# Fitting a minibinder to an archaeal MIP18 family-like protein

The surface this binder covers is formed by helices and neighboring loops of a MIP18 family-like domain-containing protein from Archaea. The binder has 80 residues and meets that surface mainly through its first two helices.

Target sequence: MPTEKEVIAALKQIIDPHSNISVYEMGLISELKVSKSSVSLTFRPTSQFCPLGVQLAHNIQRRLKQLKGTEKADVKVIGHVHEQMINKSLSEV

Starting binder: SLDDRMVEKLFLEILIEILKDFLKEARKHPKSKKVKKEIRKMLEELINDYKDYKSQNELKDKKLIKELFKVKKEVKKALN

All structures and effects on binding described here are computed, and none has been tested experimentally.

At the start, the binder's first helix runs across the site from target V93 to target F49, while its second lies against target H18, P51, L52 and Q55. Each round changes the reference, meaning the best binder so far, and is judged against it.

## Round 1: I18->R

How does the I18->R variant stack up against the starting binder?

It is predicted to bind far better and becomes the reference. In the first helix, both isoleucine and arginine rest against target F49. Elsewhere, binder L10 gains target M85, while binder I14 loses target V54 and I86. Arginine's flat, charged tip may suit the aromatic ring, though the contacts alone do not explain so large a gain.

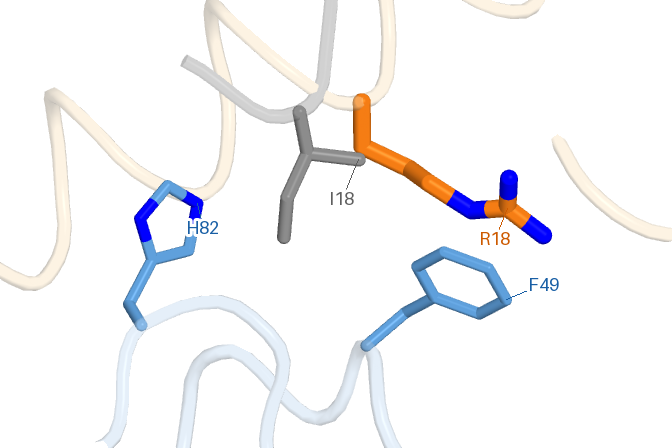
I18->R near target F49 and H82, with the old side chain in gray, the new one in orange and target residues in blue. Each close-up shows one of several predicted models, with close polar atoms joined by dashes; the discussion ignores those that don't recur across predictions.

## Round 2: D3->Y + I14->V

Does D3->Y + I14->V compromise binding relative to the reference?

Yes, predicted binding suffers badly, and the reference stays. In the first helix, D3 touches target V93, and I14 sits against target P51, H80 and H82. The variant cannot be placed reliably on the target. Valine may be too short or tyrosine too bulky, but their effects cannot be separated.

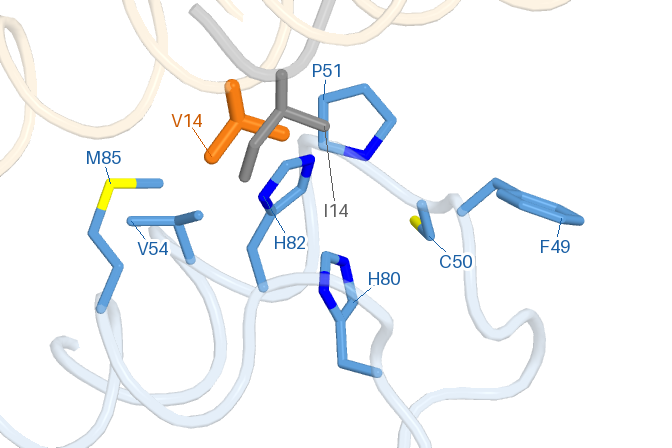
I14->V among target P51, V54, H80 and H82.

## Round 3: L15->F + L46->K

If L15->F + L46->K went into the binder, would the complex be more or less stable?

It is predicted to be much less stable, so the pair is dropped. The leucines approach target P51 from the first and second helices, and no dependable arrangement emerges once they are replaced. Crowding by phenylalanine, burial of lysine's charge beside the nonpolar proline, or both could be responsible.

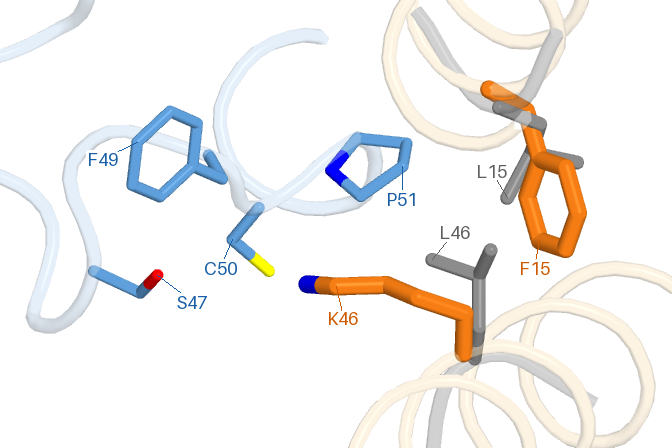
L15->F + L46->K beside target F49, C50 and P51.

## Round 4: M6->S + R18->P

Is the M6->S + R18->P variant expected to keep, gain or lose binding?

It is likely to lose a great deal and is set aside. Binder M6 lies against target S89, and binder R18 against target F49; where their replacements would sit is uncertain. Proline lacks the backbone hydrogen that a helix relies on and may distort the first helix, although serine's short reach could also contribute.

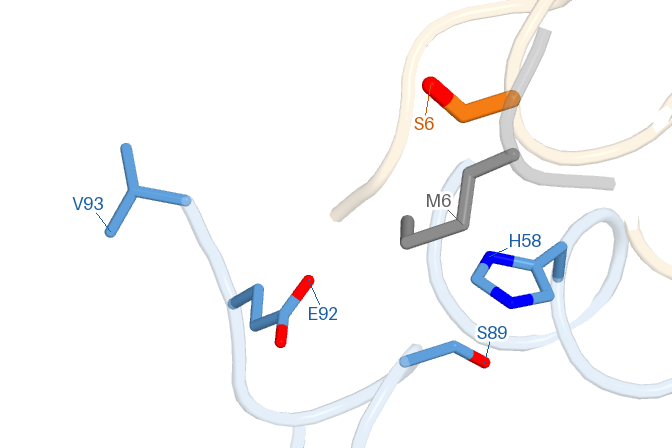
M6->S near target H58, S89, E92 and V93.

## Round 5: E17->L + R18->Q

Where does E17->L + R18->Q stand against the reference on binding?

It falls far behind in the prediction and is not kept. Binder E17 only grazes target H82, whereas leucine settles against H82 and M85. Glutamine stays on target F49 and adds a hydrogen bond to its backbone, while binder L10 and I14 gain target I86.

However, binder L46 leaves target P51, and binder N57, in a loop, loses its hydrogen bond to target Q55. These losses, or the missing arginine, may outweigh the added contacts.

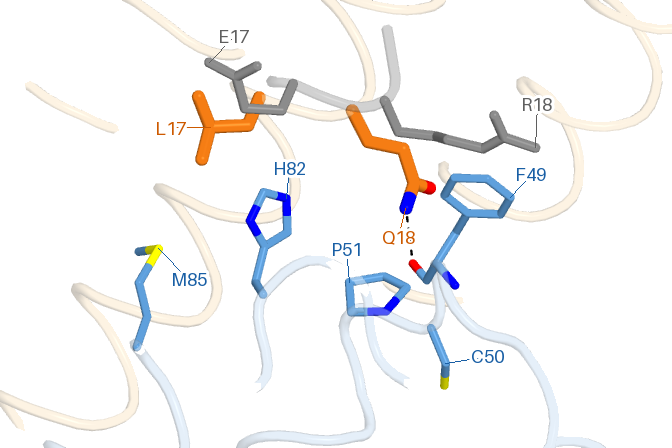
E17->L + R18->Q with target F49, H82 and M85.

## Round 6: E17->Q

Is binding compromised by E17->Q?

No, predicted binding roughly matches the reference, which stays in place. Glutamine lies more fully against target H82 than glutamate does. The lack of a clear difference suggests that neither this closer contact nor the negative charge matters much here.

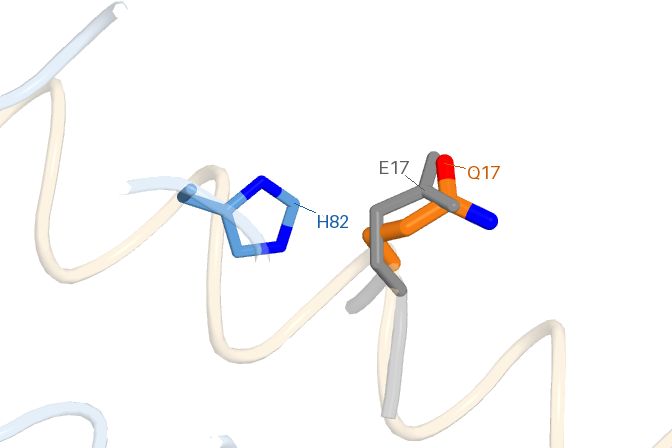
E17->Q beside target H82.

## Round 7: F11->M

Would F11->M make the complex more or less stable?

The modeled complex is far less stable, so F11 stays. From the first helix, its ring covers target P51 and L52. Methionine reaches only P51, and binder L46 also loses contact with that proline. A broad, rigid ring probably fits this nonpolar patch better than a flexible chain and may support the neighboring packing.

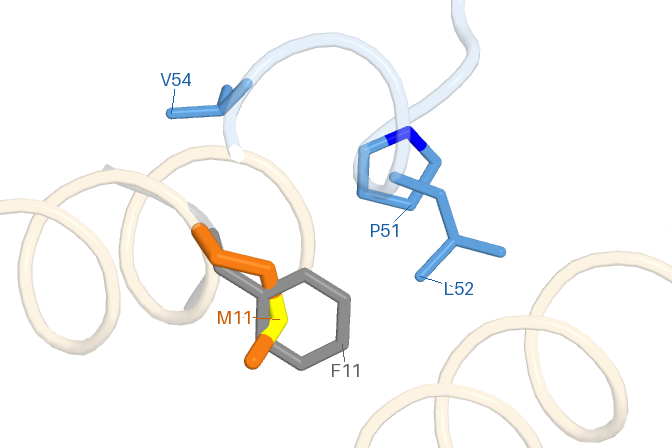
F11->M against target P51, L52 and V54.

## Round 8: I14->T

Should the I14->T variant keep, gain or lose binding?

It is expected to lose heavily and is discarded. Isoleucine contacts target P51, H80 and H82, while the threonine variant has no trustworthy placement. Threonine is smaller and carries a hydroxyl, so this lone change suggests that the site favors nonpolar bulk.

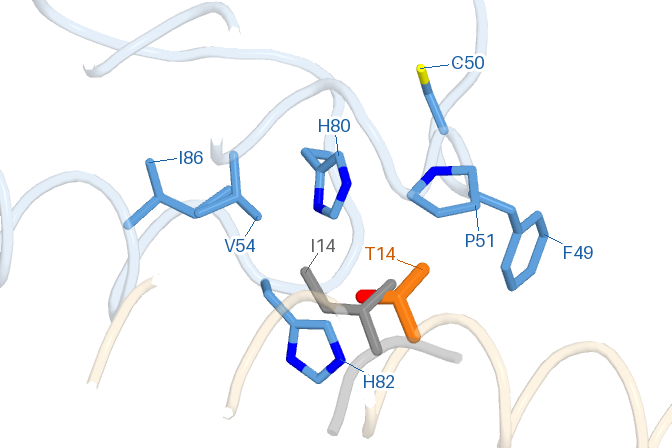
I14->T among target P51, V54, H80, H82 and I86.

## Round 9: D4->A + I14->L

How does D4->A + I14->L compare with the reference on binding?

It is computed to be far behind, and neither change is kept. Binder D4, early in the first helix, brushes target R62, whereas alanine makes no lasting contact. Leucine retains isoleucine's partners, target P51, H80 and H82, but binder L46 loses P51. The cost could come from a lost charge attraction, leucine's different branching, or both.

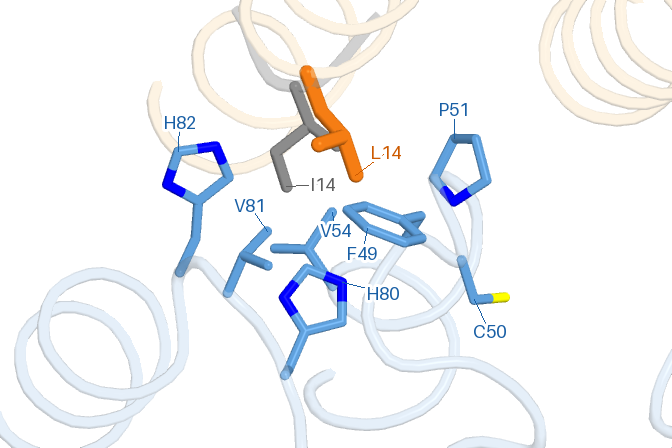
I14->L near target P51, V54, H80 and H82.

## Round 10: V7->T

Does V7->T compromise binding relative to the reference?

Yes, the predicted loss is large, and V7 remains. This first-helix valine nestles against target V54, Q55 and H58; threonine keeps V54 and Q55 but loses H58. Because the side chains are similar in shape, the likely problem is putting a hydroxyl where a methyl group was sheltered from water.

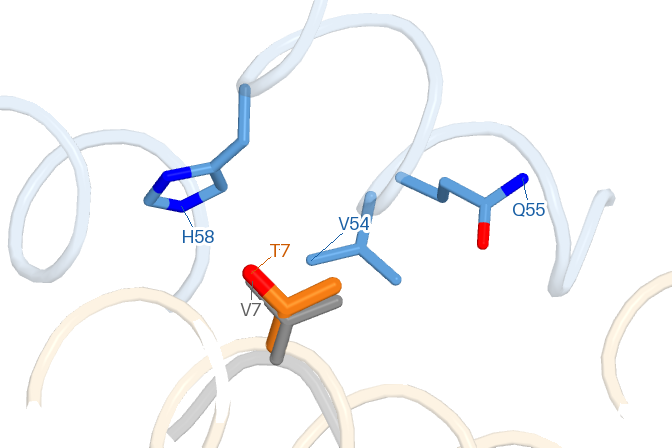
V7->T facing target V54, Q55 and H58.

## Round 11: D49->I

With D49->I in the binder, would the complex be more or less stable?

It is expected to be much less stable, leaving the reference unchanged. Binder D49, in the second helix, forms a hydrogen bond with target H18 and touches target P51 and L52. The variant's position on the target is unresolved, but isoleucine's side chain cannot make that bond, which plausibly contributes to the loss.

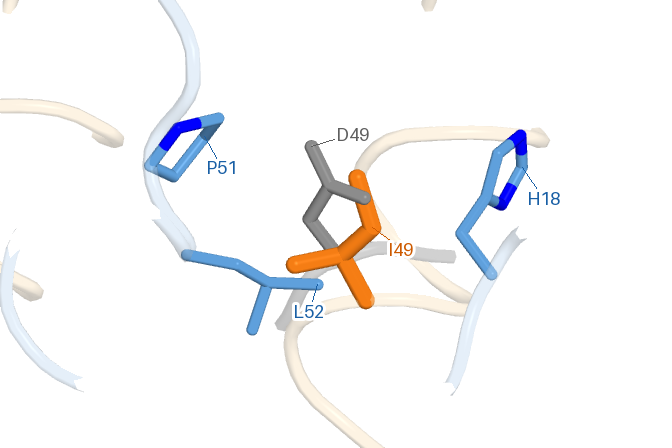
D49->I beside target H18, P51 and L52.

## Round 12: Y53->H

Is Y53->H likely to keep, gain or lose binding?

It is likely to lose binding, so Y53 is retained. This second-helix tyrosine leans on target L52 and Q55. Histidine gives up that packing and forms a hydrogen bond to Q55 instead. The larger ring's coverage appears to be worth more than the new polar link.

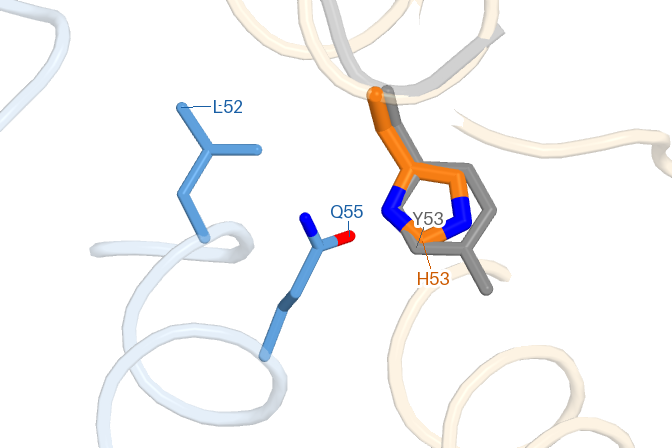
Y53->H next to target L52 and Q55.

## Round 13: R18->K

How does the R18->K variant stack up against the reference?

Its predicted binding is far behind, and arginine stays. Lysine keeps the contact with target F49 and adds target P51, while binder L46 loses P51. Positive charge alone therefore seems insufficient. Arginine's flat guanidinium group may be what matters, since the isoleucine, proline and glutamine seen here also lack it.

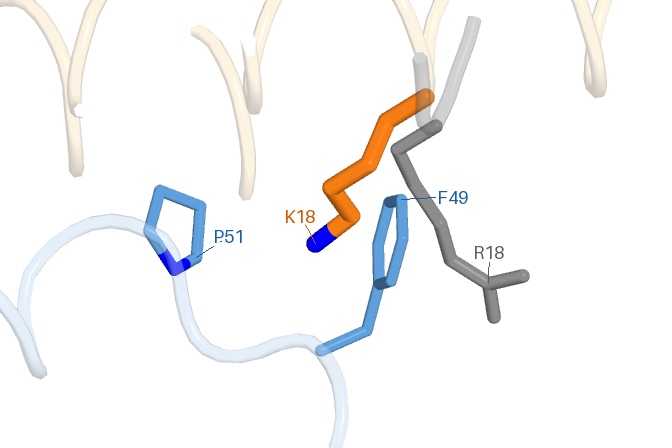
R18->K near target F49 and P51.

## Round 14: I14->F + L15->V

Is binding compromised by I14->F + L15->V?

No, it is a predicted improvement, and both changes enter the reference. Phenylalanine keeps isoleucine's contacts with target P51, H80 and H82 and extends to V54, M85 and I86. Valine touches target P51, as leucine does.

The ring seems to fill the space between the target's helices more completely, consistent with the poor predictions for variants carrying valine, threonine or leucine at binder position 14. Still, L15->V may help or make room, and neither change is tested alone.

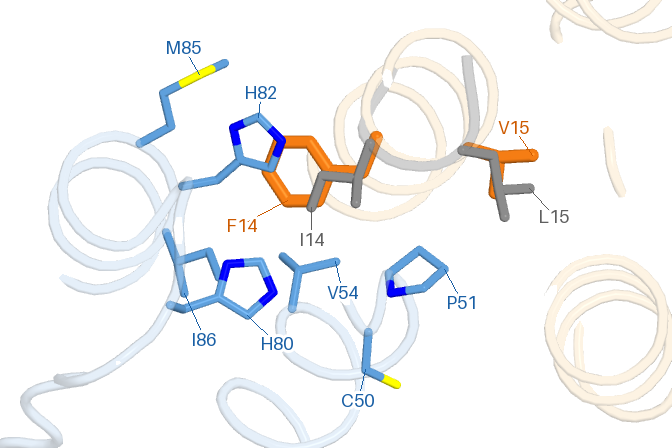
I14->F + L15->V among target P51, V54, H80, H82, M85 and I86.

## Round 15: E17->L

Would E17->L leave the complex more or less stable?

It is modeled as about equally stable and is not carried forward. In the current reference, binder E17 forms a hydrogen bond with target H82, which leucine merely skims. That bond appears dispensable. This also points toward R18->Q as the costly change in round 5, although the surrounding binder now differs.

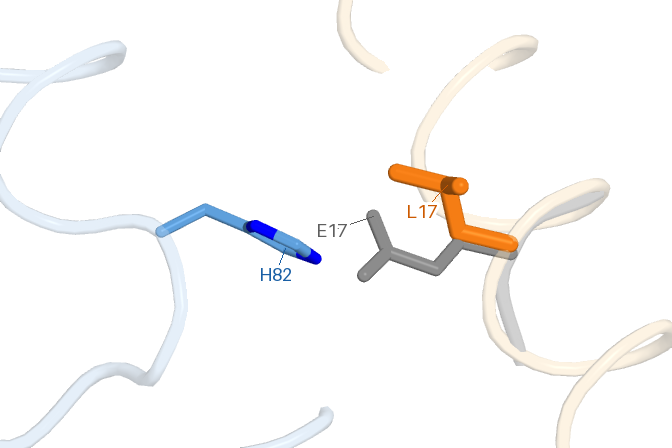
E17->L beside target H82.

## Round 16: D3->E

Is the D3->E variant expected to keep, gain or lose binding?

It is likely to gain binding and becomes the reference. Near the start of the first helix, aspartate now only just reaches target V93. Glutamate lies against target H58, R62 and V93, with a hydrogen bond to H58 and a salt bridge to R62. The charge is unchanged, so the extra methylene probably helps by bringing it within reach of these partners.

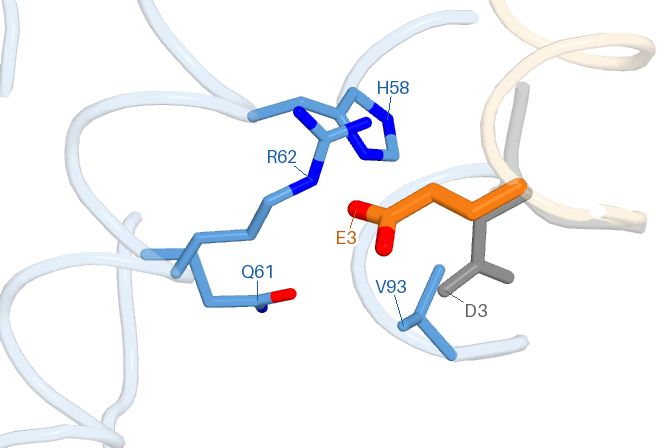
D3->E near target H58, Q61, R62 and V93.

## Round 17: E3->S + D49->T

Where does E3->S + D49->T stand against the reference on binding?

It is predicted to trail far behind and is dropped. In the reference, binder E3 engages target H58 and R62, and binder D49 bonds to target H18. No convincing bound arrangement is found for the variant. Each change trades a carboxylate for a neutral hydroxyl with less reach, so either could undo a polar anchor.

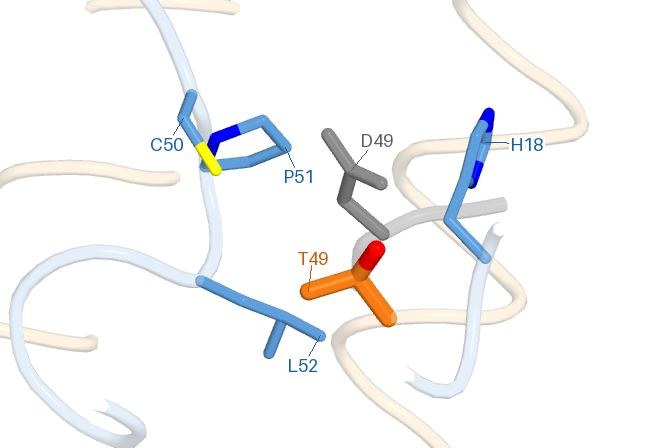
D49->T with target H18, C50, P51 and L52.

## Round 18: D49->I

Does D49->I compromise binding relative to the current reference?

Yes, predicted binding drops sharply, as in round 11, and D49 stays. This time the variant can be placed: isoleucine touches target H18, P51 and L52 but lacks aspartate's hydrogen bond to H18. Binder D52 also leaves target L52, and binder N57 loses its bond to target Q55. Nonpolar contact apparently cannot replace an interaction that may help position the second helix.

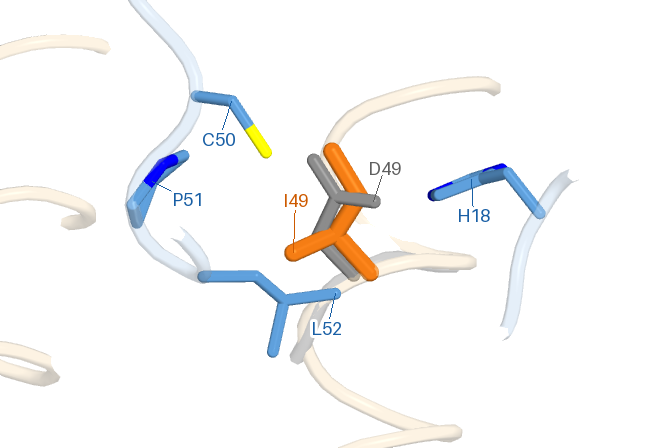
D49->I among target H18, C50, P51 and L52.

## What this target wants from a binder

The best design overall comes from round 16 and carries D3->E + I14->F + L15->V + I18->R. It is predicted to bind far better than the starting binder, and its interface is modeled with confidence.

Final binder: SLEDRMVEKLFLEFVIERLKDFLKEARKHPKSKKVKKEIRKMLEELINDYKDYKSQNELKDKKLIKELFKVKKEVKKALN

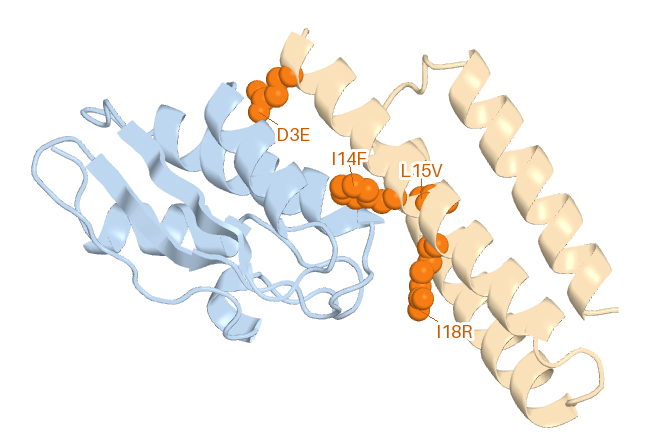
The whole final complex, with the target in pale blue, the binder in pale orange and side chains that differ from the start as orange spheres.

The predictions favor a nonpolar center around target P51, L52 and V54. The binder's first helix supplies a small hydrophobic residue at V7, an aromatic ring at F11, and another ring at F14, paired with V15, that reaches toward target M85 and I86. The second helix adds the broad ring of Y53 and the nonpolar L46, whose contact with target P51 disappears in several variants with poor predicted binding.

Around that center, the predictions favor particular charged side chains on the binder: glutamate at position 3 for target H58 and R62, arginine at 18 for target F49, and aspartate at 49 for target H18. Binder position 17 is more forgiving, accepting glutamine or leucine with little predicted effect.

They disfavor threonine at binder position 7 or 14, methionine at 11, histidine at 53, lysine or isoleucine at 18, and isoleucine at 49. Proline within the first helix and lysine at 46 also look best avoided, although each appears only alongside another change.